# Mutating a minibinder against a Clostridium metal-dependent transcriptional regulator

The target is a metal-dependent transcriptional regulator from Clostridium, or possibly one domain of it: MQLSKSQAHYIKAIYELSLDRGSVRVIDIANKLSVSKASASLAVSRLTSKGLLFRDLQRRVFLTQIGEREVIRLLDKFELLLWLLVTILGVNSEAAKQDACSMTYLLSKESICAICCFIKKEAYERSLCIRCPVTSQVCCQSISG

The starting design is a helical minibinder of 84 residues: QSAEWLPIAGMIAQLIPDPKARAKVRLALLNSSNPEKPLAIARKEHKDVDPEYIERLIKLAFNADDPESREEARRVYEEGLARQ

In silico complex, binder last:
Amino acid sequence: MQLSKSQAHYIKAIYELSLDRGSVRVIDIANKLSVSKASASLAVSRLTSKGLLFRDLQRRVFLTQIGEREVIRLLDKFELLLWLLVTILGVNSEAAKQDACSMTYLLSKESICAICCFIKKEAYERSLCIRCPVTSQVCCQSISG
Amino acid sequence: QSAEWLPIAGMIAQLIPDPKARAKVRLALLNSSNPEKPLAIARKEHKDVDPEYIERLIKLAFNADDPESREEARRVYEEGLARQ
Repeated sequence: MQLSKSQAHYIKAIYELSLDRGSVRVIDIANKLSVSKASASLAVSRLTSKGLLFRDLQRRVFLTQIGEREVIRLLDKFELLLWLLVTILGVNSEAAKQDACSMTYLLSKESICAICCFIKKEAYERSLCIRCPVTSQVCCQSISG
Repeated sequence: QSAEWLPIAGMIAQLIPDPKARAKVRLALLNSSNPEKPLAIARKEHKDVDPEYIERLIKLAFNADDPESREEARRVYEEGLARQ
């Protein structure tokens, strides 16, 4: 599913809040992201219409199963890109965090899988099995030794 | 938190096959200044997480400024991969 940078930030924030406190309301989201309640309410409505969120009768905000899967996919991509930038390429951690965040929603499935296979080859030459952030399958096709 | 823990966080993620357990442990690592909460979450998710290697790596992540801890993390990670 294609998400904007803003939508990705919202669903990630909602996921983080849900792990910490058990119930999430629009005001909690607005406070975490330092945006107006009106902006957060609109973003929640858009994500709900995409099937990523739902609200109960008490107006608590929840991730759907699809929404949770999308957040997990974003986190896996972010970590893969951090590993590439910091561990393999030696990019400064502050720059790498910022760049990985920006790249997470831009890169194609093909590019992410190629990066995953490249990291596996470089880090352990043939022994590292890295989970593909797109398919959640281990990307070990180049390991034959 | 310094950049030195980032590779260890990656190692932890690669050793947790269940996507939900992986995300919970990763977010606990990102949001904590000590290993207490990440360890508690890893133990709660134990059926999807190998506790021997994951708990050791979590502890090493919070001592990642120490070069010996980073080297030990690599050994623990490689051993964990071999067991899978």

The site is mostly helical. It runs from target Y15, E16 and L19 across E68 to T87 and on to S93, with a loop around I130 and R131 at one side. The binder meets it mainly with its first two helices. All structures and outcomes here are computed by a predictive model, and real binding may differ.

Each trial mutates the baseline, meaning the best binder so far, and is compared with it.

1. What happens when P7Q and Q14N are made together in the first helix? Predicted binding is about the same, and the baseline stays. P7 rests on target T87, whereas Q7 only grazes target T87 and L128. Q14 lies against target I130 and hydrogen bonds to the backbone of R131. The shorter N14 keeps both contacts and also packs and hydrogen bonds with target C129. Either amide seems able to engage this loop, although a gain at one position could mask a loss at the other.

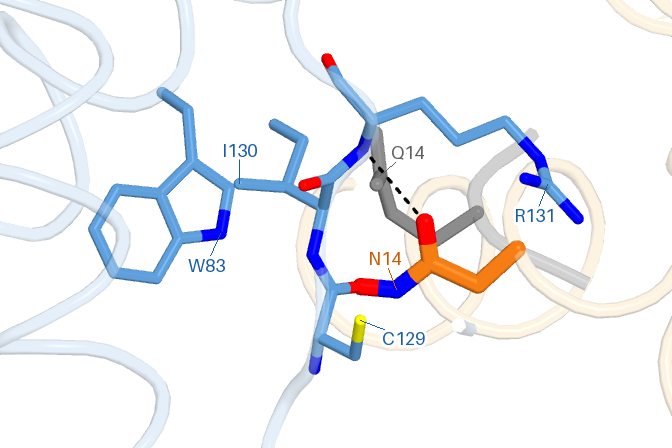
Q14N near target W83, C129, I130 and R131, with the old side chain gray, the new one orange and the target's residues blue. Here and below, any dashes link polar atoms that lie close in one sampled model; the description keeps to bonds found in a majority of the models.

2. How does R26W, in the second helix, affect the design? It is predicted to leave binding essentially unchanged and is not kept. R26 packs against target E79 and forms a salt bridge with it. Tryptophan gives up the charge pair but still covers target E79 and extends to L82. The added nonpolar contact may compensate, or the salt bridge may be worth little.

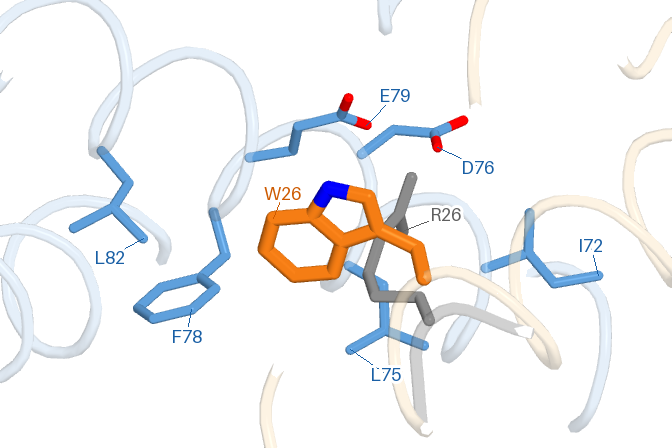
R26W beside target L75, F78, E79 and L82.

3. What comes of pairing A13S in the first helix with K37A in the third? The variant is expected to bind about as well as the baseline, which remains in place. A13 has only marginal contact with target E79, while the serine hydroxyl hydrogen bonds to it. K37A removes a salt bridge to target D20 and leaves no lasting contact there. The two changes could cancel, or both could be minor.

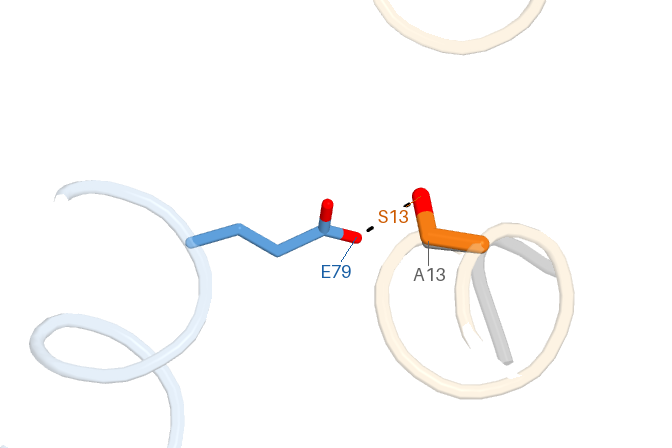
A13S next to target E79.

4. What does R26Q do? It makes no appreciable difference to predicted binding, so arginine stays. The neutral amide replaces the salt bridge to target E79 with a hydrogen bond. Together with R26W, this suggests that position 26 does not need a positive charge.

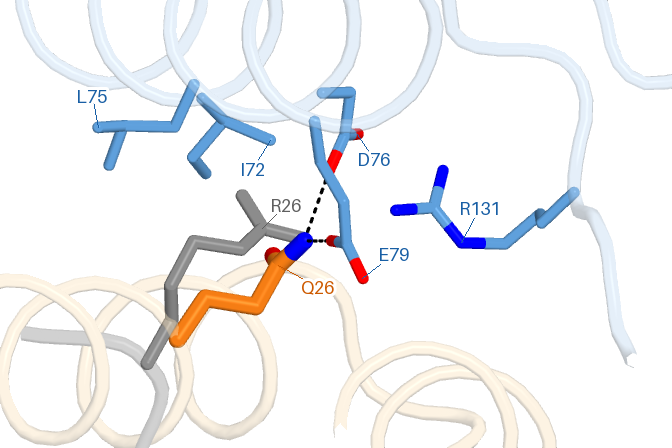
R26Q among target L75, D76, E79 and R131.

5. How does the design respond to L27K in the second helix? This mutation is predicted to impair binding and is dropped. L27 nestles among target Y15, E16, L19 and L75, but with lysine the model cannot place the binder reliably. Although target E16 could offer a charge partner, the patch is largely nonpolar and probably suits a branched hydrocarbon better than a charged amine.

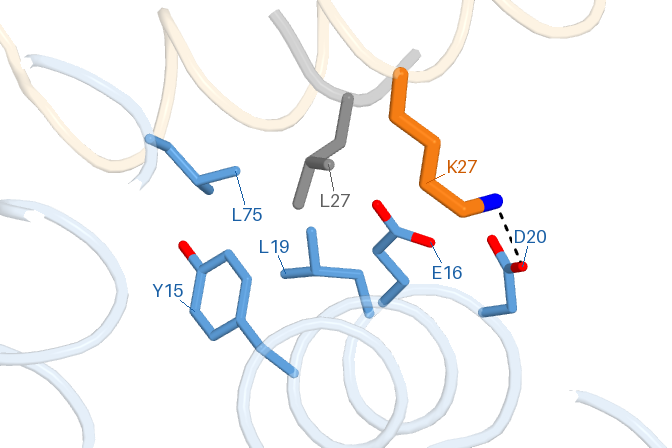
L27K with target Y15, E16, L19, D20 and L75.

6. What follows from combining A9D in the first helix with R26M? The result is expected to be a weaker binder, and neither mutation is retained. In the baseline, A9 brushes target E79 and R26 forms a salt bridge with it; the variant has no dependable docking position. Adding an acid near that glutamate while removing a positive charge could cause repulsion, but the trial does not separate the two effects.

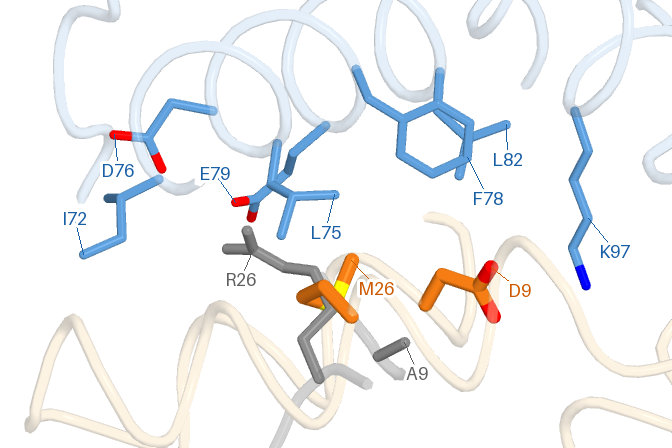
R26M and A9D with target D76, F78, E79, L82 and K97.

7. What is the effect of K20I, near the start of the second helix? Isoleucine is predicted to impair binding, so the baseline keeps lysine. K20 lies along target E68 and forms a salt bridge with it, and after the mutation the binder's placement becomes uncertain. Isoleucine cannot pair with an acid, so the loss of that interaction is a likely cause.

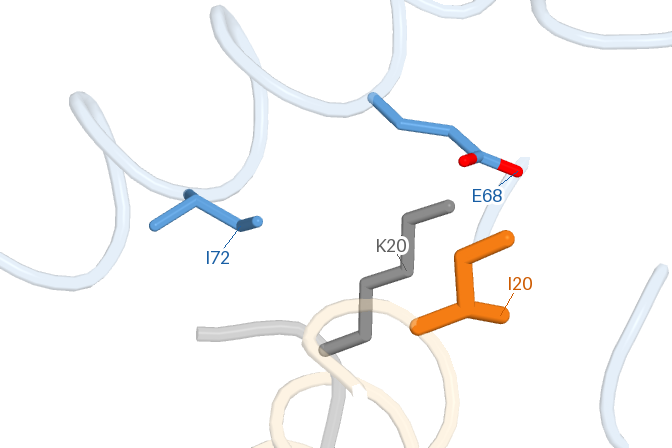
K20I near target E68 and I72.

8. How does G10L in the first helix fare alongside R26M? The pair is predicted to improve binding and becomes the new baseline. G10 offers only a backbone hydrogen bond to target E79, whereas leucine packs against target E79, L82 and W83. M26 loses the arginine's salt bridge and makes no persistent contact in this structure. Filling a nonpolar space with leucine is a plausible source of the gain, though this trial alone cannot assign the credit.

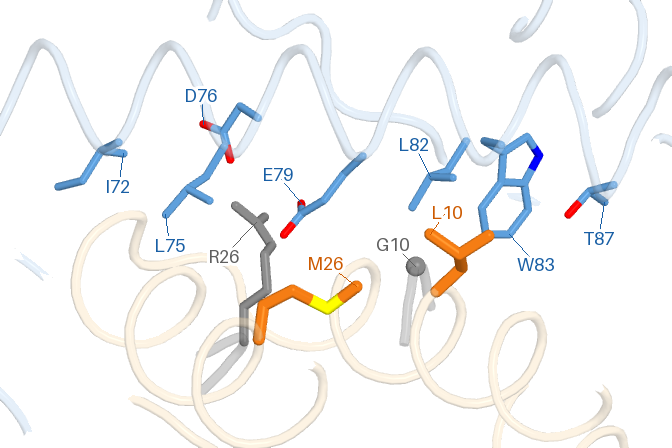
G10L and R26M with target L75, E79, L82, W83 and T87.

9. What about S33T, in the loop after the second helix? This variant is expected to be a stronger binder, and T33 is carried forward with L10 and M26. Neither serine nor threonine stays in touch with the target, so the contacts do not explain the result. The extra methyl group might influence the loop's shape.

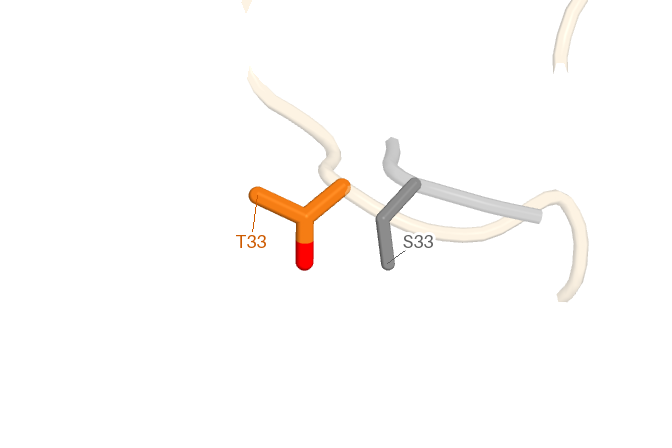
S33T, with no target residue close enough to be drawn.

10. What does L30M, late in the second helix, change? It is predicted to impair binding and is discarded. Both side chains sit against target F78. Elsewhere, binder Q14 gains contact with target C129 but loses its hydrogen bond to the backbone of R131. Flexible methionine may seat the helix differently from branched leucine, with effects that reach across the interface.

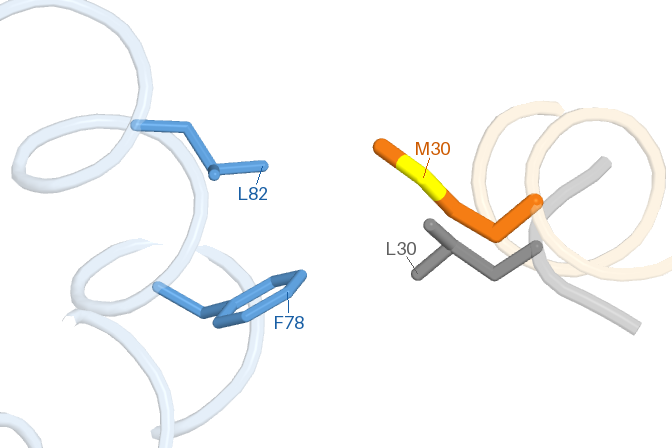
L30M beside target F78 and L82.

11. What happens when L10G restores the original glycine? A much weaker binder is expected, and leucine stays. The side chain that meets target E79, L82 and W83 is gone, and the model no longer settles on a binding arrangement. Because M26 and T33 are unchanged, this isolates L10 as important in the present baseline and supports its role in trial 8. Glycine may both leave a gap and make the helix less stable.

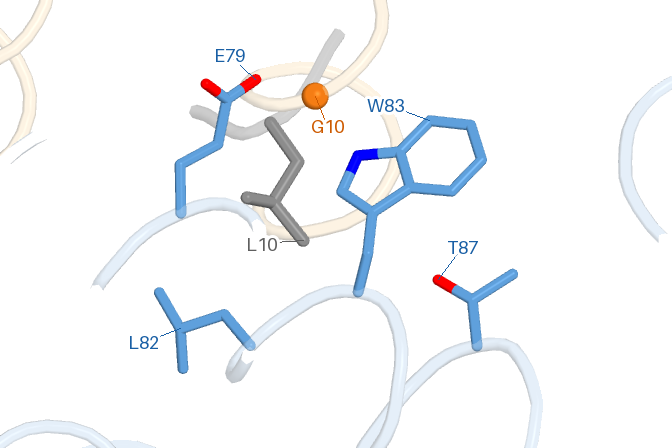
L10G with target E79, L82, W83 and T87.

12. How does A23E, in the middle of the second helix, turn out? It is predicted to impair binding severely and is not adopted. A23 makes light contact with target Y15, I72 and L75, while the glutamate variant cannot be docked with confidence. A larger, charged side chain probably fits poorly against these nonpolar residues, and the nearby target acids D76 and E79 may repel it. Light contact need not mean spare room.

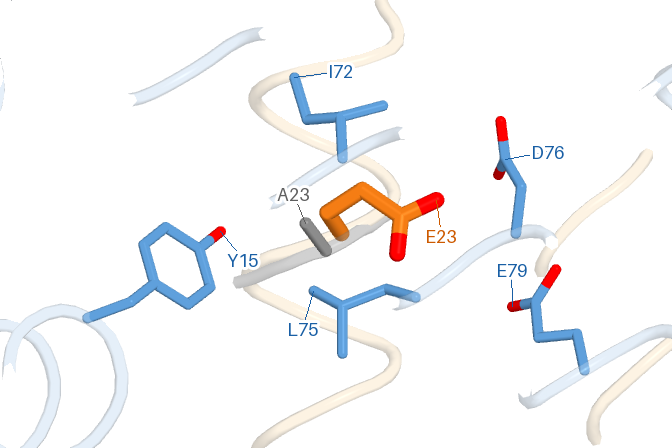
A23E among target Y15, I72, L75, D76 and E79.

13. What results from L10F together with K24Y in the second helix? The double mutant is expected to be a far weaker binder, so the baseline stands. L10 fits against target E79, L82 and W83, and K24 leans on target L19. With both aromatic rings present, no reliable complex emerges. Either ring could be too bulky or rigid for its place, and neither can be blamed alone.

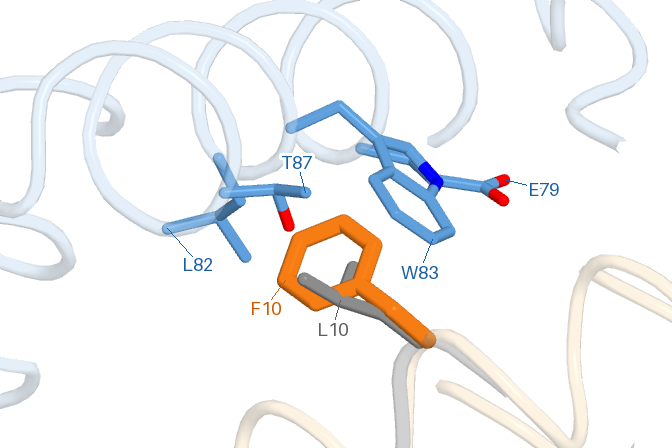
L10F, with the variant laid onto the earlier design's pose, near target E79, L82, W83 and T87.

14. What does L27Q do to the design? A large drop in binding is predicted, and L27 is retained. In this baseline, leucine contacts target K12, Y15, E16 and L75. Glutamine still touches target Y15 and L75 and hydrogen bonds to E16, but loses its packing against K12 and E16. Read with L27K, this suggests that nonpolar fit matters more here than a polar partner for the glutamate.

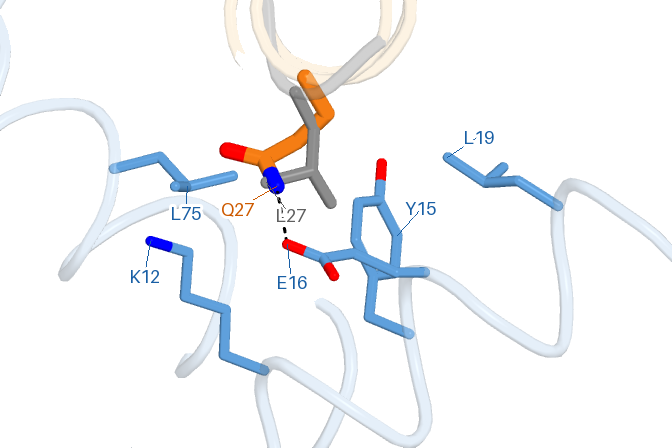
L27Q with target K12, Y15, E16, L19 and L75.

15. How does K24F perform? It is predicted to impair binding, so lysine remains. The ring keeps the contact with target L19 and adds target Y15, while binder L6 loses touch with target K97. The added contact does not translate into a better design, perhaps because the ring shifts the binder or because the lysine's charge is useful near an acidic surface. K24Y may therefore have contributed in trial 13.

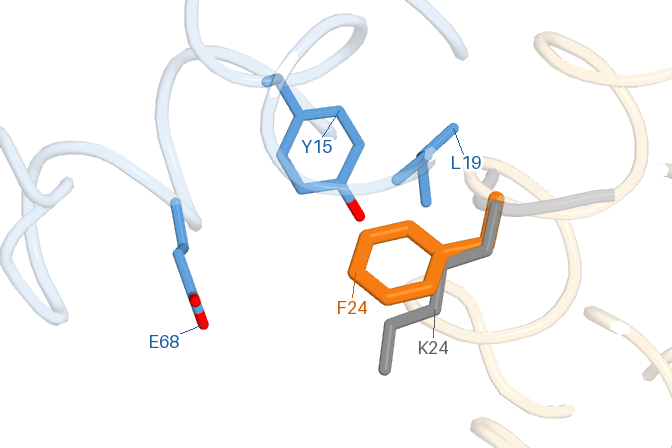
K24F beside target Y15, L19 and E68.

16. What is the outcome of L6I in the first helix? The isoleucine variant is expected to be a weaker binder and is set aside. L6 reaches target L82, S93 and K97, whereas I6 reaches only L82 and S93. The two residues are the same size, but isoleucine branches closer to the backbone, which may limit its reach and suit the helix less well.

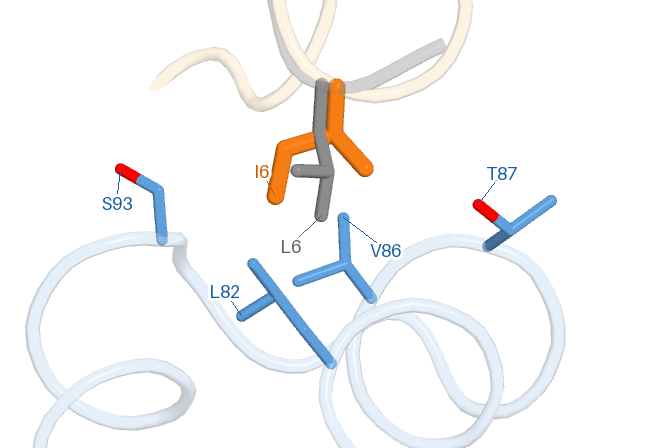
L6I near target L82, V86, T87 and S93, with the old binder laid onto the new pose.

17. What happens with E78K in the binder's fifth helix? It is predicted to improve binding greatly and becomes the new baseline. E78 has no regular contact with the target, and K78 only skims target S127. The other changes lie elsewhere: binder M11 now meets target W83, Q14 hydrogen bonds to target E79, and A23 packs against target I72. Binder L6 loses target K97, and binder K37 loses its salt bridge to target D20. The lysine's own contact does not account for so large a gain. Reversing the charge may ease repulsion from the target's acids and let the binder settle differently.

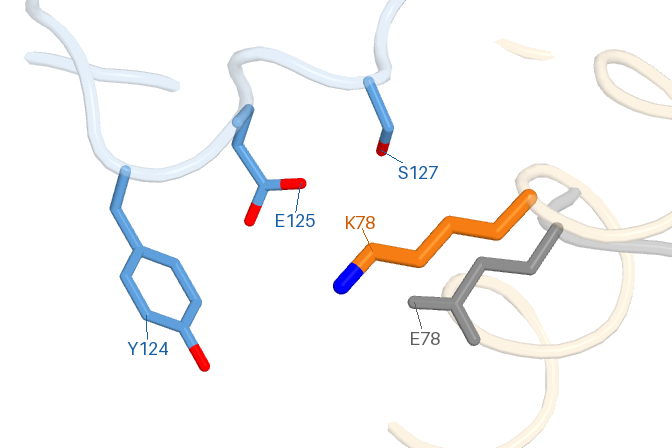
E78K near target Y124, E125 and S127, with the old binder laid onto the new pose.

18. How does L30M behave now that K78 is present? Here it is predicted to impair binding sharply, and leucine is kept. Methionine again touches target F78, but the wider interface rearranges. Binder M11 loses target W83, and A23 trades target I72 and L75 for Y15. Binder P19 gains target I72, and K37 regains its salt bridge to target D20. As in trial 10, leucine seems to help position the whole binder.

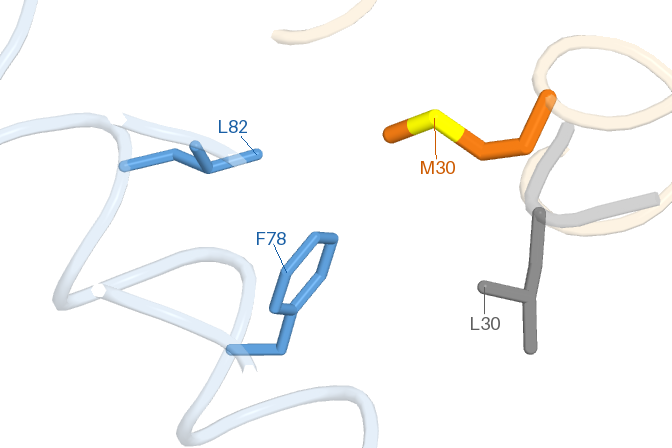
L30M with target F78 and L82, the old binder laid onto the new pose.

19. What comes of making Q14A and K20G together? The variant is expected to be a much weaker binder, and the baseline is unchanged. Q14 hydrogen bonds to target E79 and the backbone of R131 while packing against target W83 and I130. K20 supplies the salt bridge to target E68. With both side chains cut back, the model finds no convincing way to dock the binder. K20I already points to the lysine's value, but the share due to Q14A remains unknown.

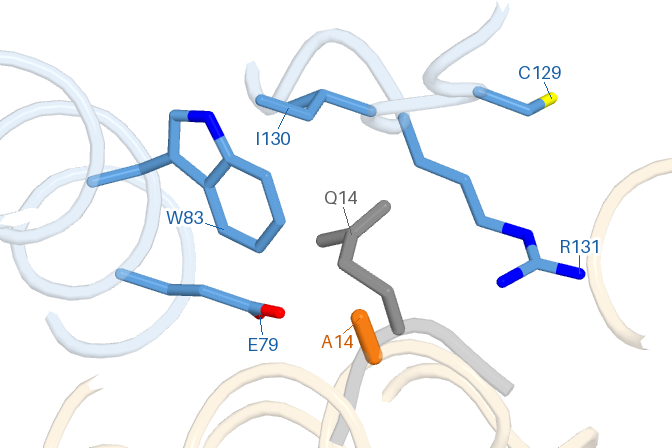
Q14A, with the variant laid onto the earlier design's pose, near target E79, W83, C129, I130 and R131.

The best design overall is the baseline from trial 17, carrying G10L, R26M, S33T and E78K: QSAEWLPIALMIAQLIPDPKARAKVMLALLNSTNPEKPLAIARKEHKDVDPEYIERLIKLAFNADDPESREEARRVYKEGLARQ

It is expected to be a far stronger binder than the starting design, and its interface is modelled with confidence.

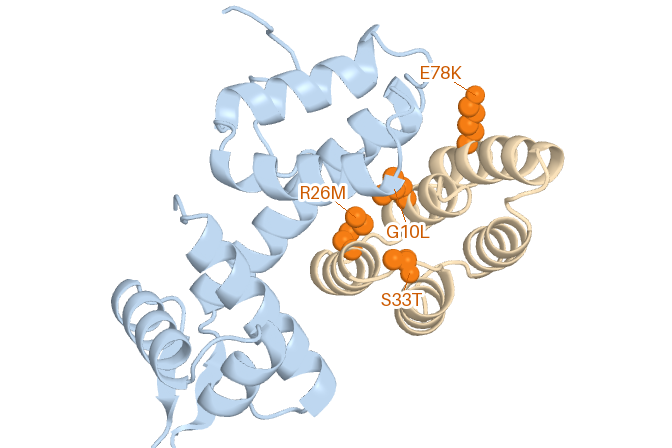
The whole final complex, with the target pale blue, the binder pale orange and the side chains that differ from the start as orange spheres.

Against this target, the predictions favor well-fitted nonpolar side chains on the binder's first two helices. Leucine is preferred at position 6 against target L82, V86 and S93, at 10 against target L82 and W83, at 27 against target Y15, E16 and L75, and at 30 against target F78. The small A23 suits its place beside target I72 and L75. Position 26 appears more tolerant, with the final methionine lying on target L75, F78 and E79.

Around this core, the predictions favor K20 opposite target E68 and K24 beside target L19. In the final model, binder R22 pairs with target D76 and E79, though it is untested, and the amide of Q14 links target E79 to the R131 loop. T33 and K78 are also favored despite little or no direct contact.

The predictions weigh against glycine at 10, glutamate at 23, lysine or glutamine at 27, removing the lysine at 20, and aromatic rings at 24. Even L6I and L30M are disfavored, which suggests that side-chain shape matters as well as nonpolar character.